# Designing a Nanobody Against the Phosphocarrier Protein HPr

## The target and its site

The target is the phosphocarrier protein HPr from Halanaerobium, possibly a single domain of a longer chain. HPr is a small bacterial protein that relays phosphate groups in the system that imports sugars.

Target sequence: MINAFYISEDKNNYPFQTNQEEMKGGKNLKSCLIELKNKTGLHARPASQFVSEAKNYESEVEIGKDNRSVNAKSIMGLMTLEASYGDKIKLIVNGNDEDKALKELAELVKSFE

The binder is a nanobody, a single antibody domain that usually grips its target through three loops, CDR1, CDR2 and CDR3. Numbering runs sequentially along each chain as shown.

Starting binder sequence: QVQLVETGGGLVQAGGSLRLSCAASGSISSVKSIGWFRQAPGKEREFVATIVWRAGNTYYADSVKGRFTISRDNGKNMVYLQMHSLKPEDTAIYYCAASLRFFSLAADQYPYWGQGTQVTVSS

The site combines a loop carrying the target's L29 with neighbouring strands. Those strands present two acids (E60 and E62), a base (R68), the polar S69 and N94, and the nonpolar V70 and I92. The target's N67 sits in a loop beside them. In the starting design, the binder's K32 in CDR1 paired its charge with E60 and E62, V52 and A55 in CDR2 rested on L29, and CDR3 covered most of the rest.

The structures here are predicted, and the changes in binding are a computer model's judgement of those predicted interfaces; nothing was measured. Each variant carried two substitutions and was compared with the best design so far.

## CDR2 and CDR3 over the loop and strands

The first variant changed V to F at position 52 and R to I at position 101. In the starting binder, V52 in CDR2 lay against the target's L29, while R101 in CDR3 lay against the target's E62 and V70. The pair was predicted to be harmful, and the starting design stayed in place. The model found no binding arrangement it could trust, so there are no new contacts to read. The larger ring at position 52 may have been hard to fit beside L29, but the two substitutions were not separated.

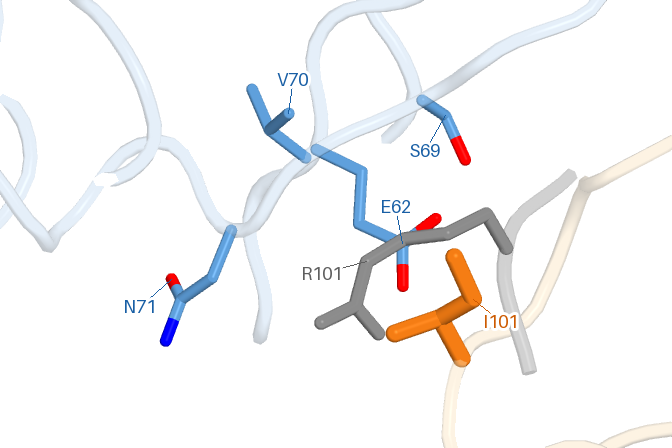
R to I at position 101, with the old side chain in gray, the new one in orange and the target's E62, S69, V70 and N71 in blue. The close-ups each come from a single predicted structure, whose polar contacts are dashed; the text counts only contacts that most of the models share.

The next variant changed F to L at position 102 and D to Y at position 108, both in CDR3. F102 had broad contact with the target's L29, E60, E62, I92 and N94, and its backbone hydrogen-bonded to E62. D108 formed a salt bridge with the target's R68. This variant was expected to be a weaker binder than the starting design, which was kept. Again the predicted placement was too uncertain to interpret. One plausible cost is that tyrosine, being uncharged, cannot replace the salt bridge to R68.

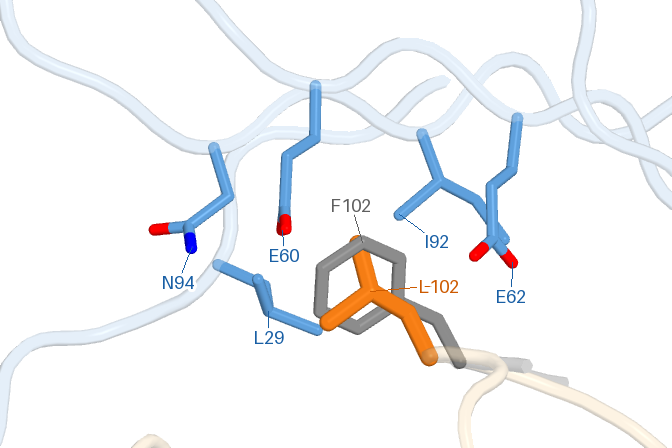
F to L at position 102, shown with the target's L29, E60, E62, I92 and N94.

A third pair changed Y to R at position 59 and F to P at position 102. Y59, in CDR2, made only slight contact with the target's K90; F102 had the broad contacts just described. Predicted affinity decreased, so the starting design remained the reference. No dependable arrangement emerged here either. Arginine at position 59 would have brought a second positive charge near K90, which may have counted against it, though the proline could equally be responsible.

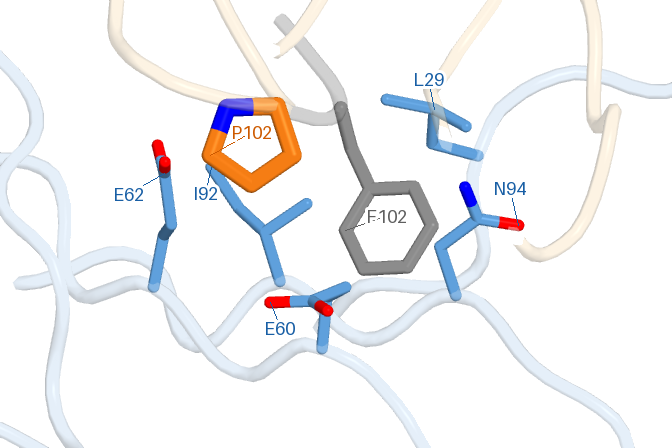
F to P at position 102, shown with the target's L29, E60, E62, I92 and N94.

## CDR2 beside the loop, CDR3 beside R68

Attention moved to two neighbours in CDR2, with G to R at position 56 and N to D at position 57. G56 had no lasting contact with the target, and N57 only brushed the target's K27, N28 and L29. The pair was predicted to boost binding by a large margin, and both substitutions were carried forward.

In the new model, R56 lay against the target's G26 and K27 and shared a backbone-to-backbone hydrogen bond with K27. D57 lay against N28 and L29, and its side chain hydrogen-bonded to the backbone of L29. The binder also settled slightly differently, so that F103 reached the target's R68 and A106 gained a backbone-to-backbone hydrogen bond with N67. A likely reason is that a long side chain now offered contact where glycine had none to give. The data do not divide the credit between the two positions.

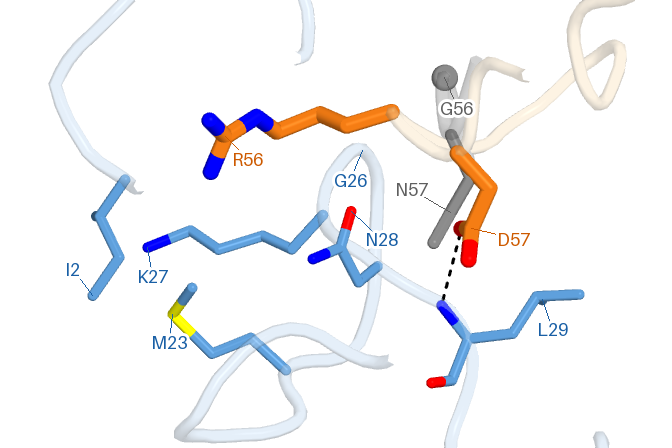
G to R at position 56 and N to D at position 57, with the old binder laid onto the new pose and the target's I2, M23, G26, K27, N28 and L29 drawn.

The following variant returned to CDR3, with F to T at position 103 and D to N at position 108. F103 lay against the target's N67, R68 and S69, with a backbone hydrogen bond to S69, and D108 held its salt bridge with R68. The pair was predicted to be strongly harmful and was not kept. The model could not place the binder with confidence. Threonine is much smaller than phenylalanine and would cover less of this surface, which may be part of the cause. Losing the charge at position 108 could also have mattered.

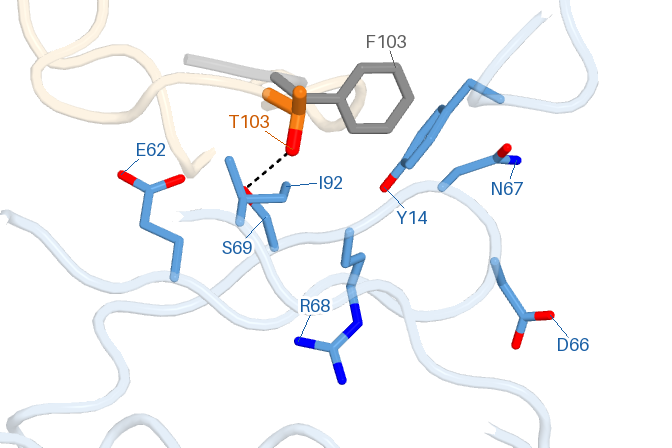
F to T at position 103, shown with the target's Y14, E62, D66, N67, R68, S69 and I92.

Next came R to T at position 54 and D to E at position 57. R54 barely reached the target's G26, whereas D57 had the contacts with N28 and L29 described above. The variant was expected to be a weaker binder, and the best design so far was unchanged.

T54 made only passing contact with the target's K27. E57 formed a salt bridge with the target's K90 but gave up its contacts with N28 and L29. A55 picked up N28, while R56 lost both its packing and its backbone hydrogen bond with K27. Glutamate has the same charge as aspartate on a longer side chain, and the new salt bridge apparently did not repay what was lost around the loop.

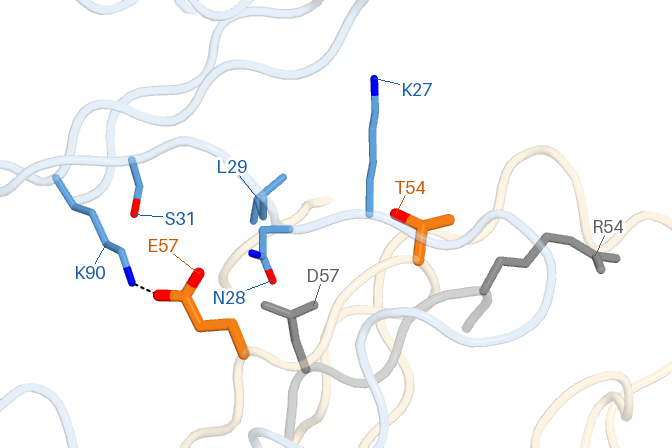
D to E at position 57 and R to T at position 54, shown with the target's K27, N28, L29, S31 and K90.

Another CDR3 pair changed F to K at position 102 and S to Y at position 104. F102 still spanned the target's L29, E60, E62, I92 and N94, while S104 just grazed N67. Predicted affinity decreased sharply, and neither substitution was retained. With no trustworthy placement, the contacts cannot settle the cause. Lysine's charge may be poorly suited to the nonpolar L29 and I92, even with acids nearby.

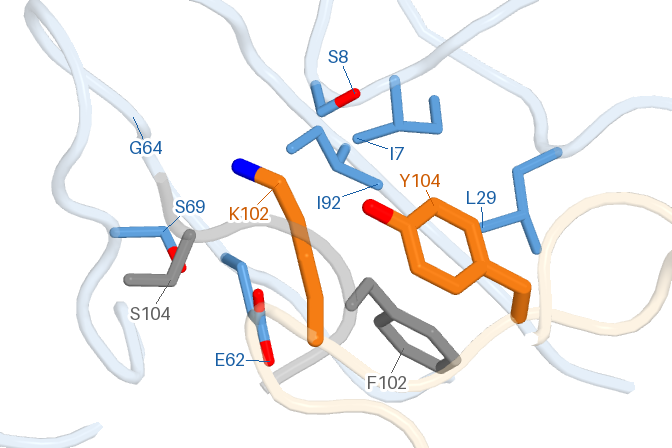
F to K at position 102 and S to Y at position 104, shown with the target's I7, S8, L29, E62, G64, S69 and I92.

## CDR2 near K90 and L29

One variant combined Y to D at position 59 with L to V at position 105. In the best design so far, Y59 hydrogen-bonded to the target's K90. L105, in CDR3, lay against N67 and shared a backbone-to-backbone hydrogen bond with it. The combination was predicted to diminish binding greatly and was dropped.

V105 preserved both contacts with N67, but D59 left K90 and rested on the target's P15. With the binder repositioned, F103 lost R68 and S69, and A106 lost its hydrogen bond with N67. Those lost CDR3 contacts may explain much of the drop, although which substitution caused them is unclear.

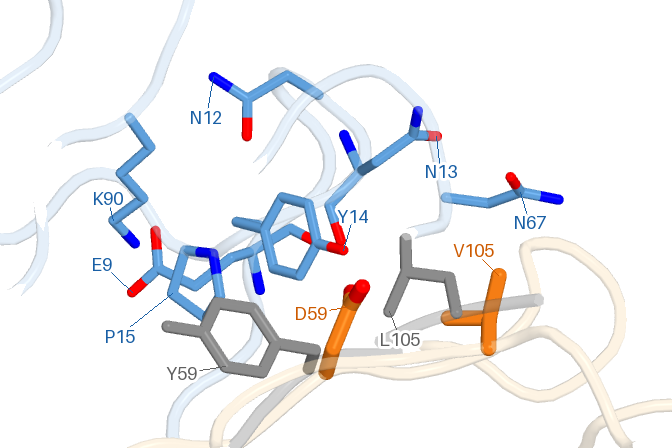
L to V at position 105 and Y to D at position 59, shown with the target's E9, N12, N13, Y14, P15, N67 and K90.

The next pair stayed in CDR2, with D to G at position 57 and Y to L at position 59. D57 held the target's N28 and L29, and Y59 hydrogen-bonded to K90. The variant was predicted to be harmful, leaving the best design so far as it was.

G57 had no lasting contact, and L59 merely skimmed the target's E9. Some contacts were gained: R56 reached N28 and formed a backbone-to-backbone hydrogen bond with L29, and F103 touched L29. Against that, V52 left L29, and F103 left R68 and S69. Glycine has no side chain with which to replace aspartate's hydrogen bond to the L29 backbone, a probable part of the cost.

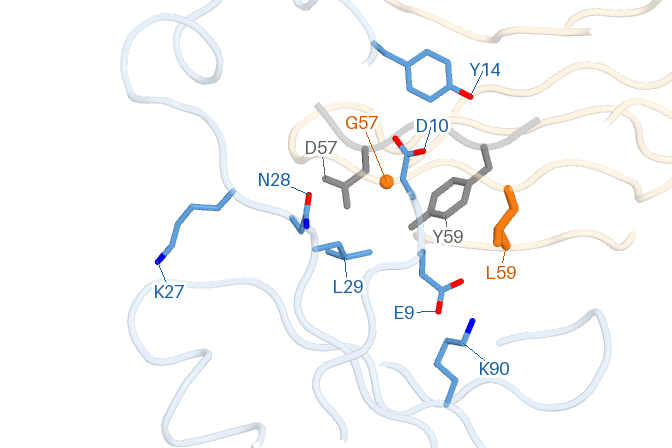
D to G at position 57 and Y to L at position 59, shown with the target's E9, D10, Y14, K27, N28, L29 and K90.

Two more CDR2 substitutions followed, V to I at position 52 and R to Y at position 54. V52 rested on the target's L29, and R54 had only a faint contact with G26. Together they were expected to make a weaker binder and were left behind. I52 still rested on L29, Y54 touched the target's G25 and K27 only lightly, and D57 lost its packing on L29. That one loss is a thin explanation, so the result remains partly unexplained.

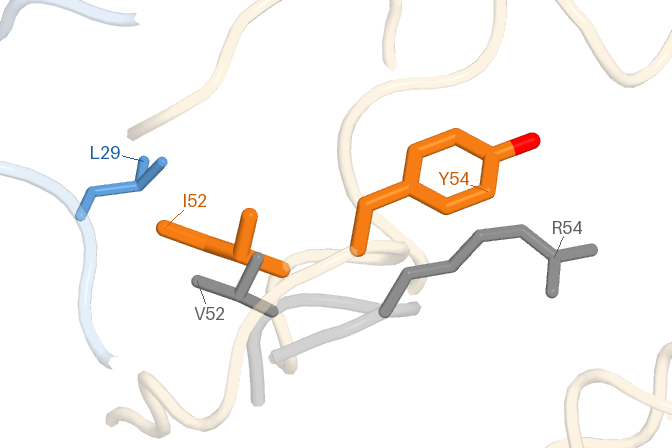
R to Y at position 54 and V to I at position 52, shown with the target's L29.

## Position 102 and its neighbours

The next variant changed S to T at position 33, in CDR1, and F to L at position 102. S33 had no steady contact with the target, while F102 spanned L29, E60, E62, I92 and N94. The pair was predicted to be helpful, and both substitutions joined the best design so far.

T33 still made no steady contact. L102 kept the target's L29, E62 and I92, along with its backbone hydrogen bond to E62, but no longer packed against E60 or N94. The binder's K32 lost its salt bridge with E62. Nonpolar leucine suits L29 and I92, yet the contacts shrank overall, so they do not account for the gain.

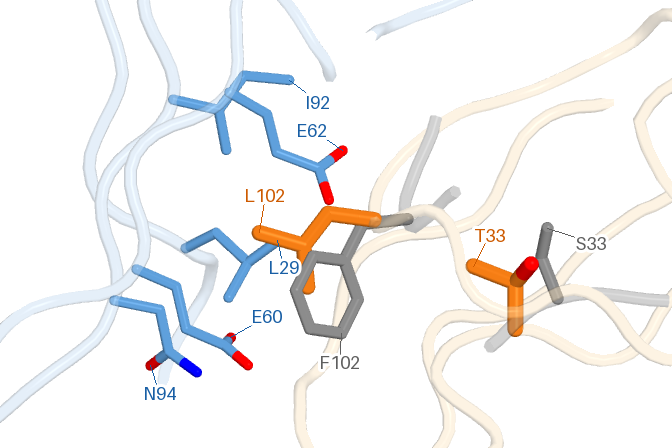
F to L at position 102 and S to T at position 33, shown with the target's L29, E60, E62, I92 and N94.

A further variant changed R to G at position 56 and L to F at position 102, restoring the starting residue at both. R56 had been lying against the target's G26 and K27, with a backbone hydrogen bond to K27; L102 had been covering L29, E62 and I92. The variant was predicted to diminish binding, so R56 and L102 stayed.

F102 recovered its wider contact, including E60 and N94, but G56 only brushed the target's G25. D57 lost its packing on L29, and the framework residue S71 gained contact with the target's E22. The missing arginine side chain is a reasonable suspect, though the change at position 102 may have contributed.

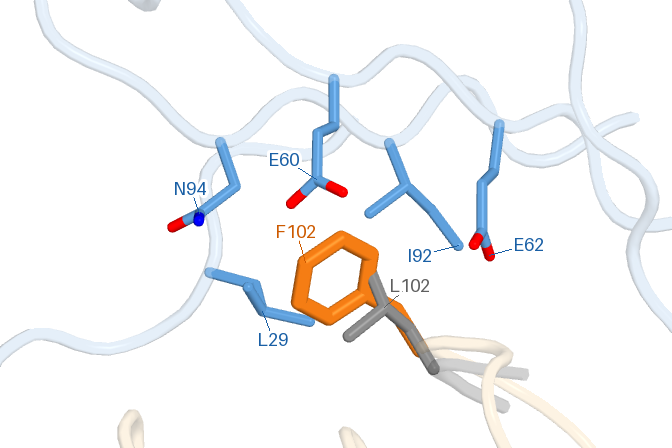
L to F at position 102, shown with the target's L29, E60, E62, I92 and N94.

Both positions in the following pair had been altered before: D to N at position 57 and L to Y at position 102. D57 lay against the target's N28 and L29 and hydrogen-bonded to the L29 backbone, while L102 covered L29, E62 and I92. Predicted affinity decreased, and the best design so far held its place.

N57 reproduced the contacts of D57. Y102 gained hydrogen bonds to the target's E60 and N94 but lost I92. Elsewhere R56 lost its packing on K27, and R101 lost its packing and salt bridge with E62. Exchanging nonpolar contact with I92 for polar contacts may have been a poor trade.

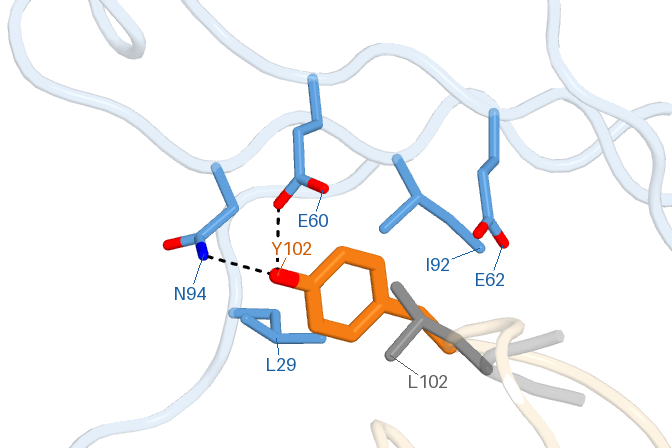
L to Y at position 102, shown with the target's L29, E60, E62, I92 and N94.

## From position 101 to position 59

In CDR3, the next variant changed R to L at position 101 and P to D at position 111. R101 packed against the target's E62 and formed a salt bridge with it, whereas P111 had no steady contact. The variant was expected to be a stronger binder, and both substitutions were adopted.

L101 lay against the target's E62 and V70, and D111 remained without steady contact. F103 gained a backbone hydrogen bond to E62 but lost its backbone-to-backbone bond with S69. A106 reached R68, and R56 gained a backbone-to-backbone bond with G25. Leucine's nonpolar side chain probably suits V70. Isoleucine is nonpolar too, but it was tested alongside V52F in an earlier background, so the two results cannot be compared directly.

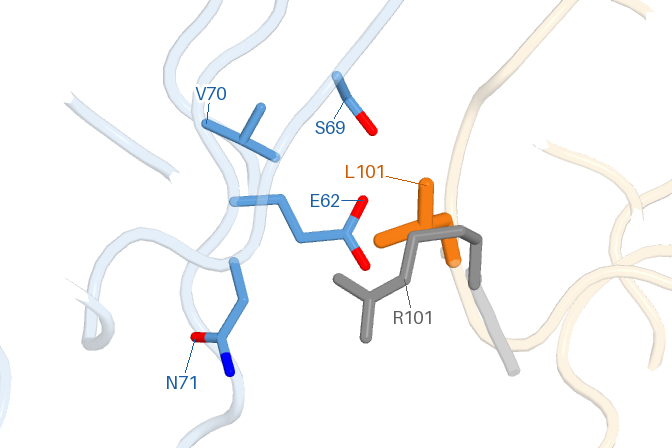
R to L at position 101, shown with the target's E62, S69, V70 and N71.

Two CDR2 positions came next, with W to R at position 53 and Y to N at position 59. W53 had no steady contact with the target, and Y59 hydrogen-bonded to K90. The pair was predicted to be helpful, and it too was carried forward. Neither R53 nor N59 made a steady contact, and R56 lost its backbone hydrogen bond with the target's G25. The contacts therefore do not explain the improvement; they suggest only that the bond to K90 was dispensable.

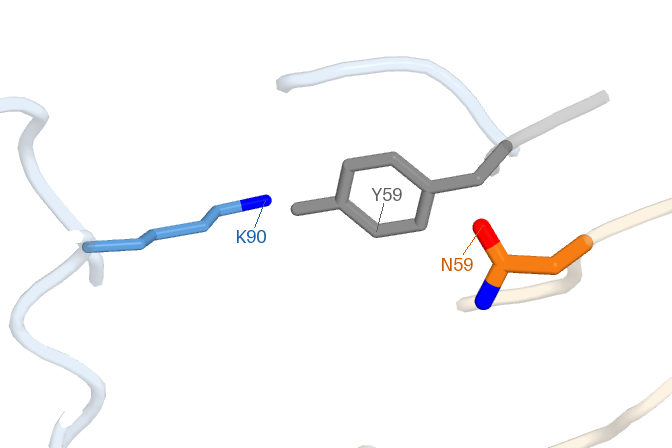
Y to N at position 59, shown with the target's K90.

The next variant made two changes at the margins of the interface, T to S at position 58 and S to L at position 104. T58 barely met the target's A4, and S104 barely met N67. The pair was predicted to be strongly harmful, and the best design so far was retained. The model gave no reliable placement, and such slight contacts cannot explain so large a drop. A bulkier side chain at position 104 may have disturbed CDR3, as tyrosine there might also have done.

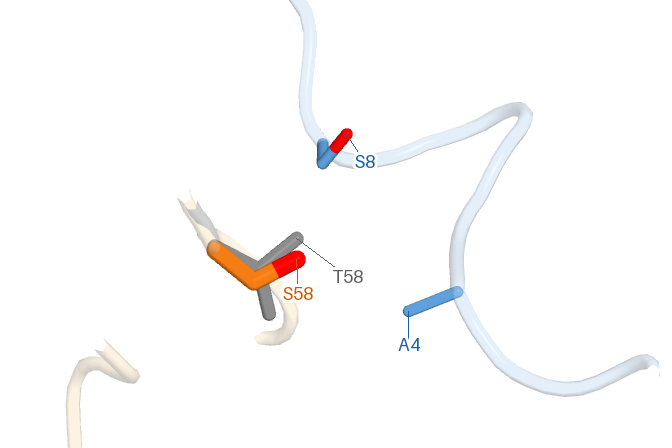
T to S at position 58, with the variant laid onto the earlier design's pose and the target's A4 and S8 drawn.

## CDR3 at R68 and S69, and CDR2 at L29

Here the substitutions were F to N at position 103 and Q to L at position 109. F103 lay against the target's N67, R68, S69 and I92, with backbone hydrogen bonds to E62 and S69. Q109 packed against R68, and its side chain hydrogen-bonded to the S69 backbone. Predicted affinity fell by a wide margin, and both original residues were kept. No confident arrangement was available to inspect. Leucine's side chain cannot form the hydrogen bond that glutamine supplied, which is one likely cost alongside the loss of the aromatic ring.

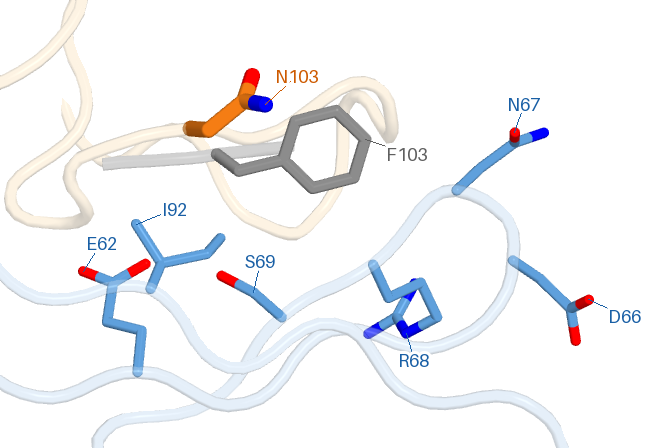
F to N at position 103, with the variant laid onto the earlier design's pose and the target's E62, D66, N67, R68, S69 and I92 drawn.

A pair of tyrosines followed, L to Y at position 101 and F to Y at position 103. L101 rested on the target's E62 and V70, and F103 had the contacts just listed. The variant was expected to be a much weaker binder and was set aside.

Y101 kept E62 and V70 and added S69. Y103 kept N67, R68 and I92 and still bonded to S69 through its backbone, but lost its backbone bond to E62. K32 regained a salt bridge with E62, while A106 lost its contact with R68 and D108 lost its salt bridge there. Losing that charge pair is a plausible main cost, though it cannot be assigned to either tyrosine.

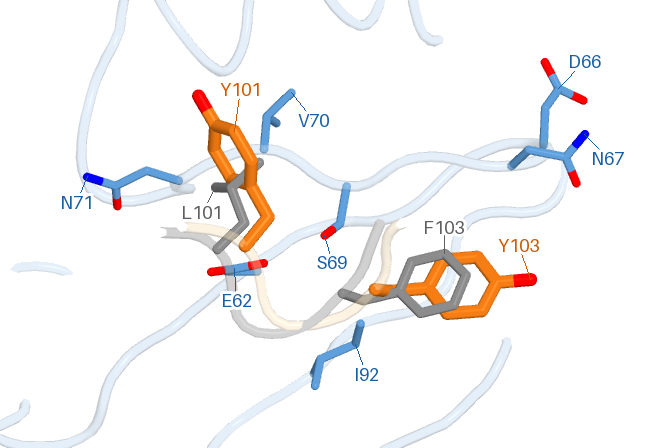
F to Y at position 103 and L to Y at position 101, shown with the target's E62, D66, N67, S69, V70, N71 and I92.

The last variant changed V to W at position 52 and A to E at position 55. Both original residues rested on the target's L29. The pair was predicted to be severely harmful and was rejected. W52 still covered L29 and added N94, which L102 also reached, but E55 left L29 and only touched G26. R56 lost its backbone hydrogen bond with K27, and F103 lost R68. A charged glutamate is a poor replacement for a small nonpolar residue facing L29, which may explain part of the drop.

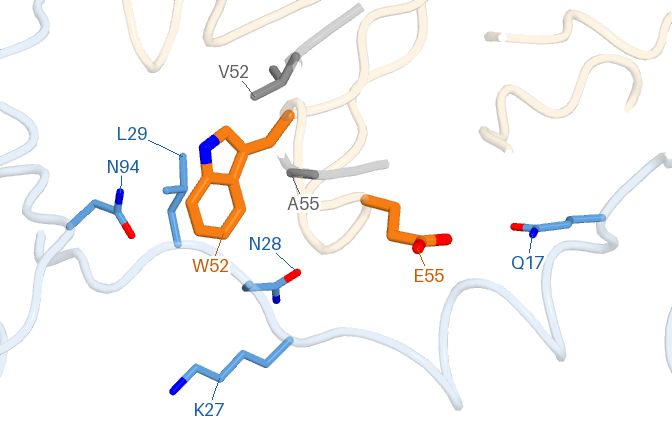
V to W at position 52 and A to E at position 55, shown with the target's Q17, K27, N28, L29 and N94.

## The final design and what this target wants

The overall best was the design that gained W53R and Y59N. It also carried S33T, G56R, N57D, R101L, F102L and P111D, and it was predicted to bind far more strongly than the starting design.

Final binder sequence: QVQLVETGGGLVQAGGSLRLSCAASGSISSVKTIGWFRQAPGKEREFVATIVRRARDTNYADSVKGRFTISRDNGKNMVYLQMHSLKPEDTAIYYCAASLLLFSLAADQYDYWGQGTQVTVSS

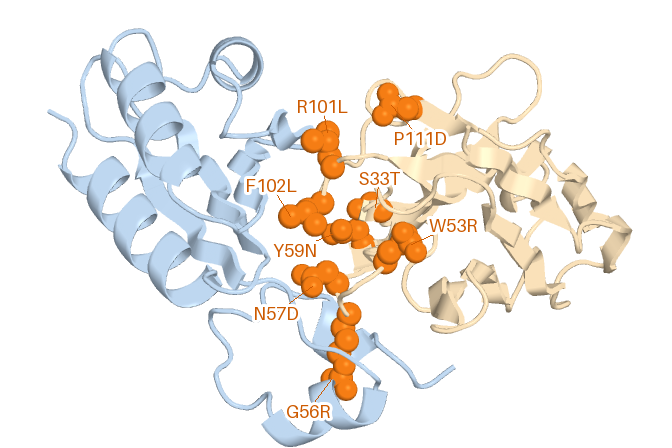
The whole final complex, with the target in pale blue, the binder in pale orange and the side chains that differ from the start as orange spheres.

The predictions favor a binder that meets the target's L29 with small nonpolar side chains. V52 and A55 filled that role, and every variant that replaced V52, whether with F, I or W, scored lower, always with a partner substitution. Beside them, the predictions favor a long side chain at position 56, where R56 lay along the target's G26 and K27, and aspartate at position 57, which bonded to the L29 backbone. Glycine, glutamate and asparagine at position 57 all appeared in weaker variants, though asparagine kept the same contacts, so the case for the charge itself is tentative.

In CDR3, leucine is favored at positions 101 and 102, against the nonpolar V70 and the L29 and I92 pair respectively. Position 103 favors phenylalanine: threonine, asparagine and tyrosine all came with large predicted losses, again in pairs. An acid at position 108 suits R68, and glutamine at position 109 serves both R68 and the S69 backbone. L105 bonds to N67 through its backbone, and valine preserved that contact. K32 offers a positive charge to the acidic E60, a match that fits the chemistry but was never tested by substitution.

What to avoid, on this evidence, is bulk at position 52 or 104, charge at position 55 or 102, and the loss of the acid at position 108. Position 59 tolerated losing its bond to K90 when asparagine was used, but arginine, aspartate and leucine there all came in weaker variants. The gains that accompanied T33, R53 and D111 have no explanation in direct contacts, and because substitutions were always made in pairs, each of these preferences is best treated as a hypothesis to test one position at a time.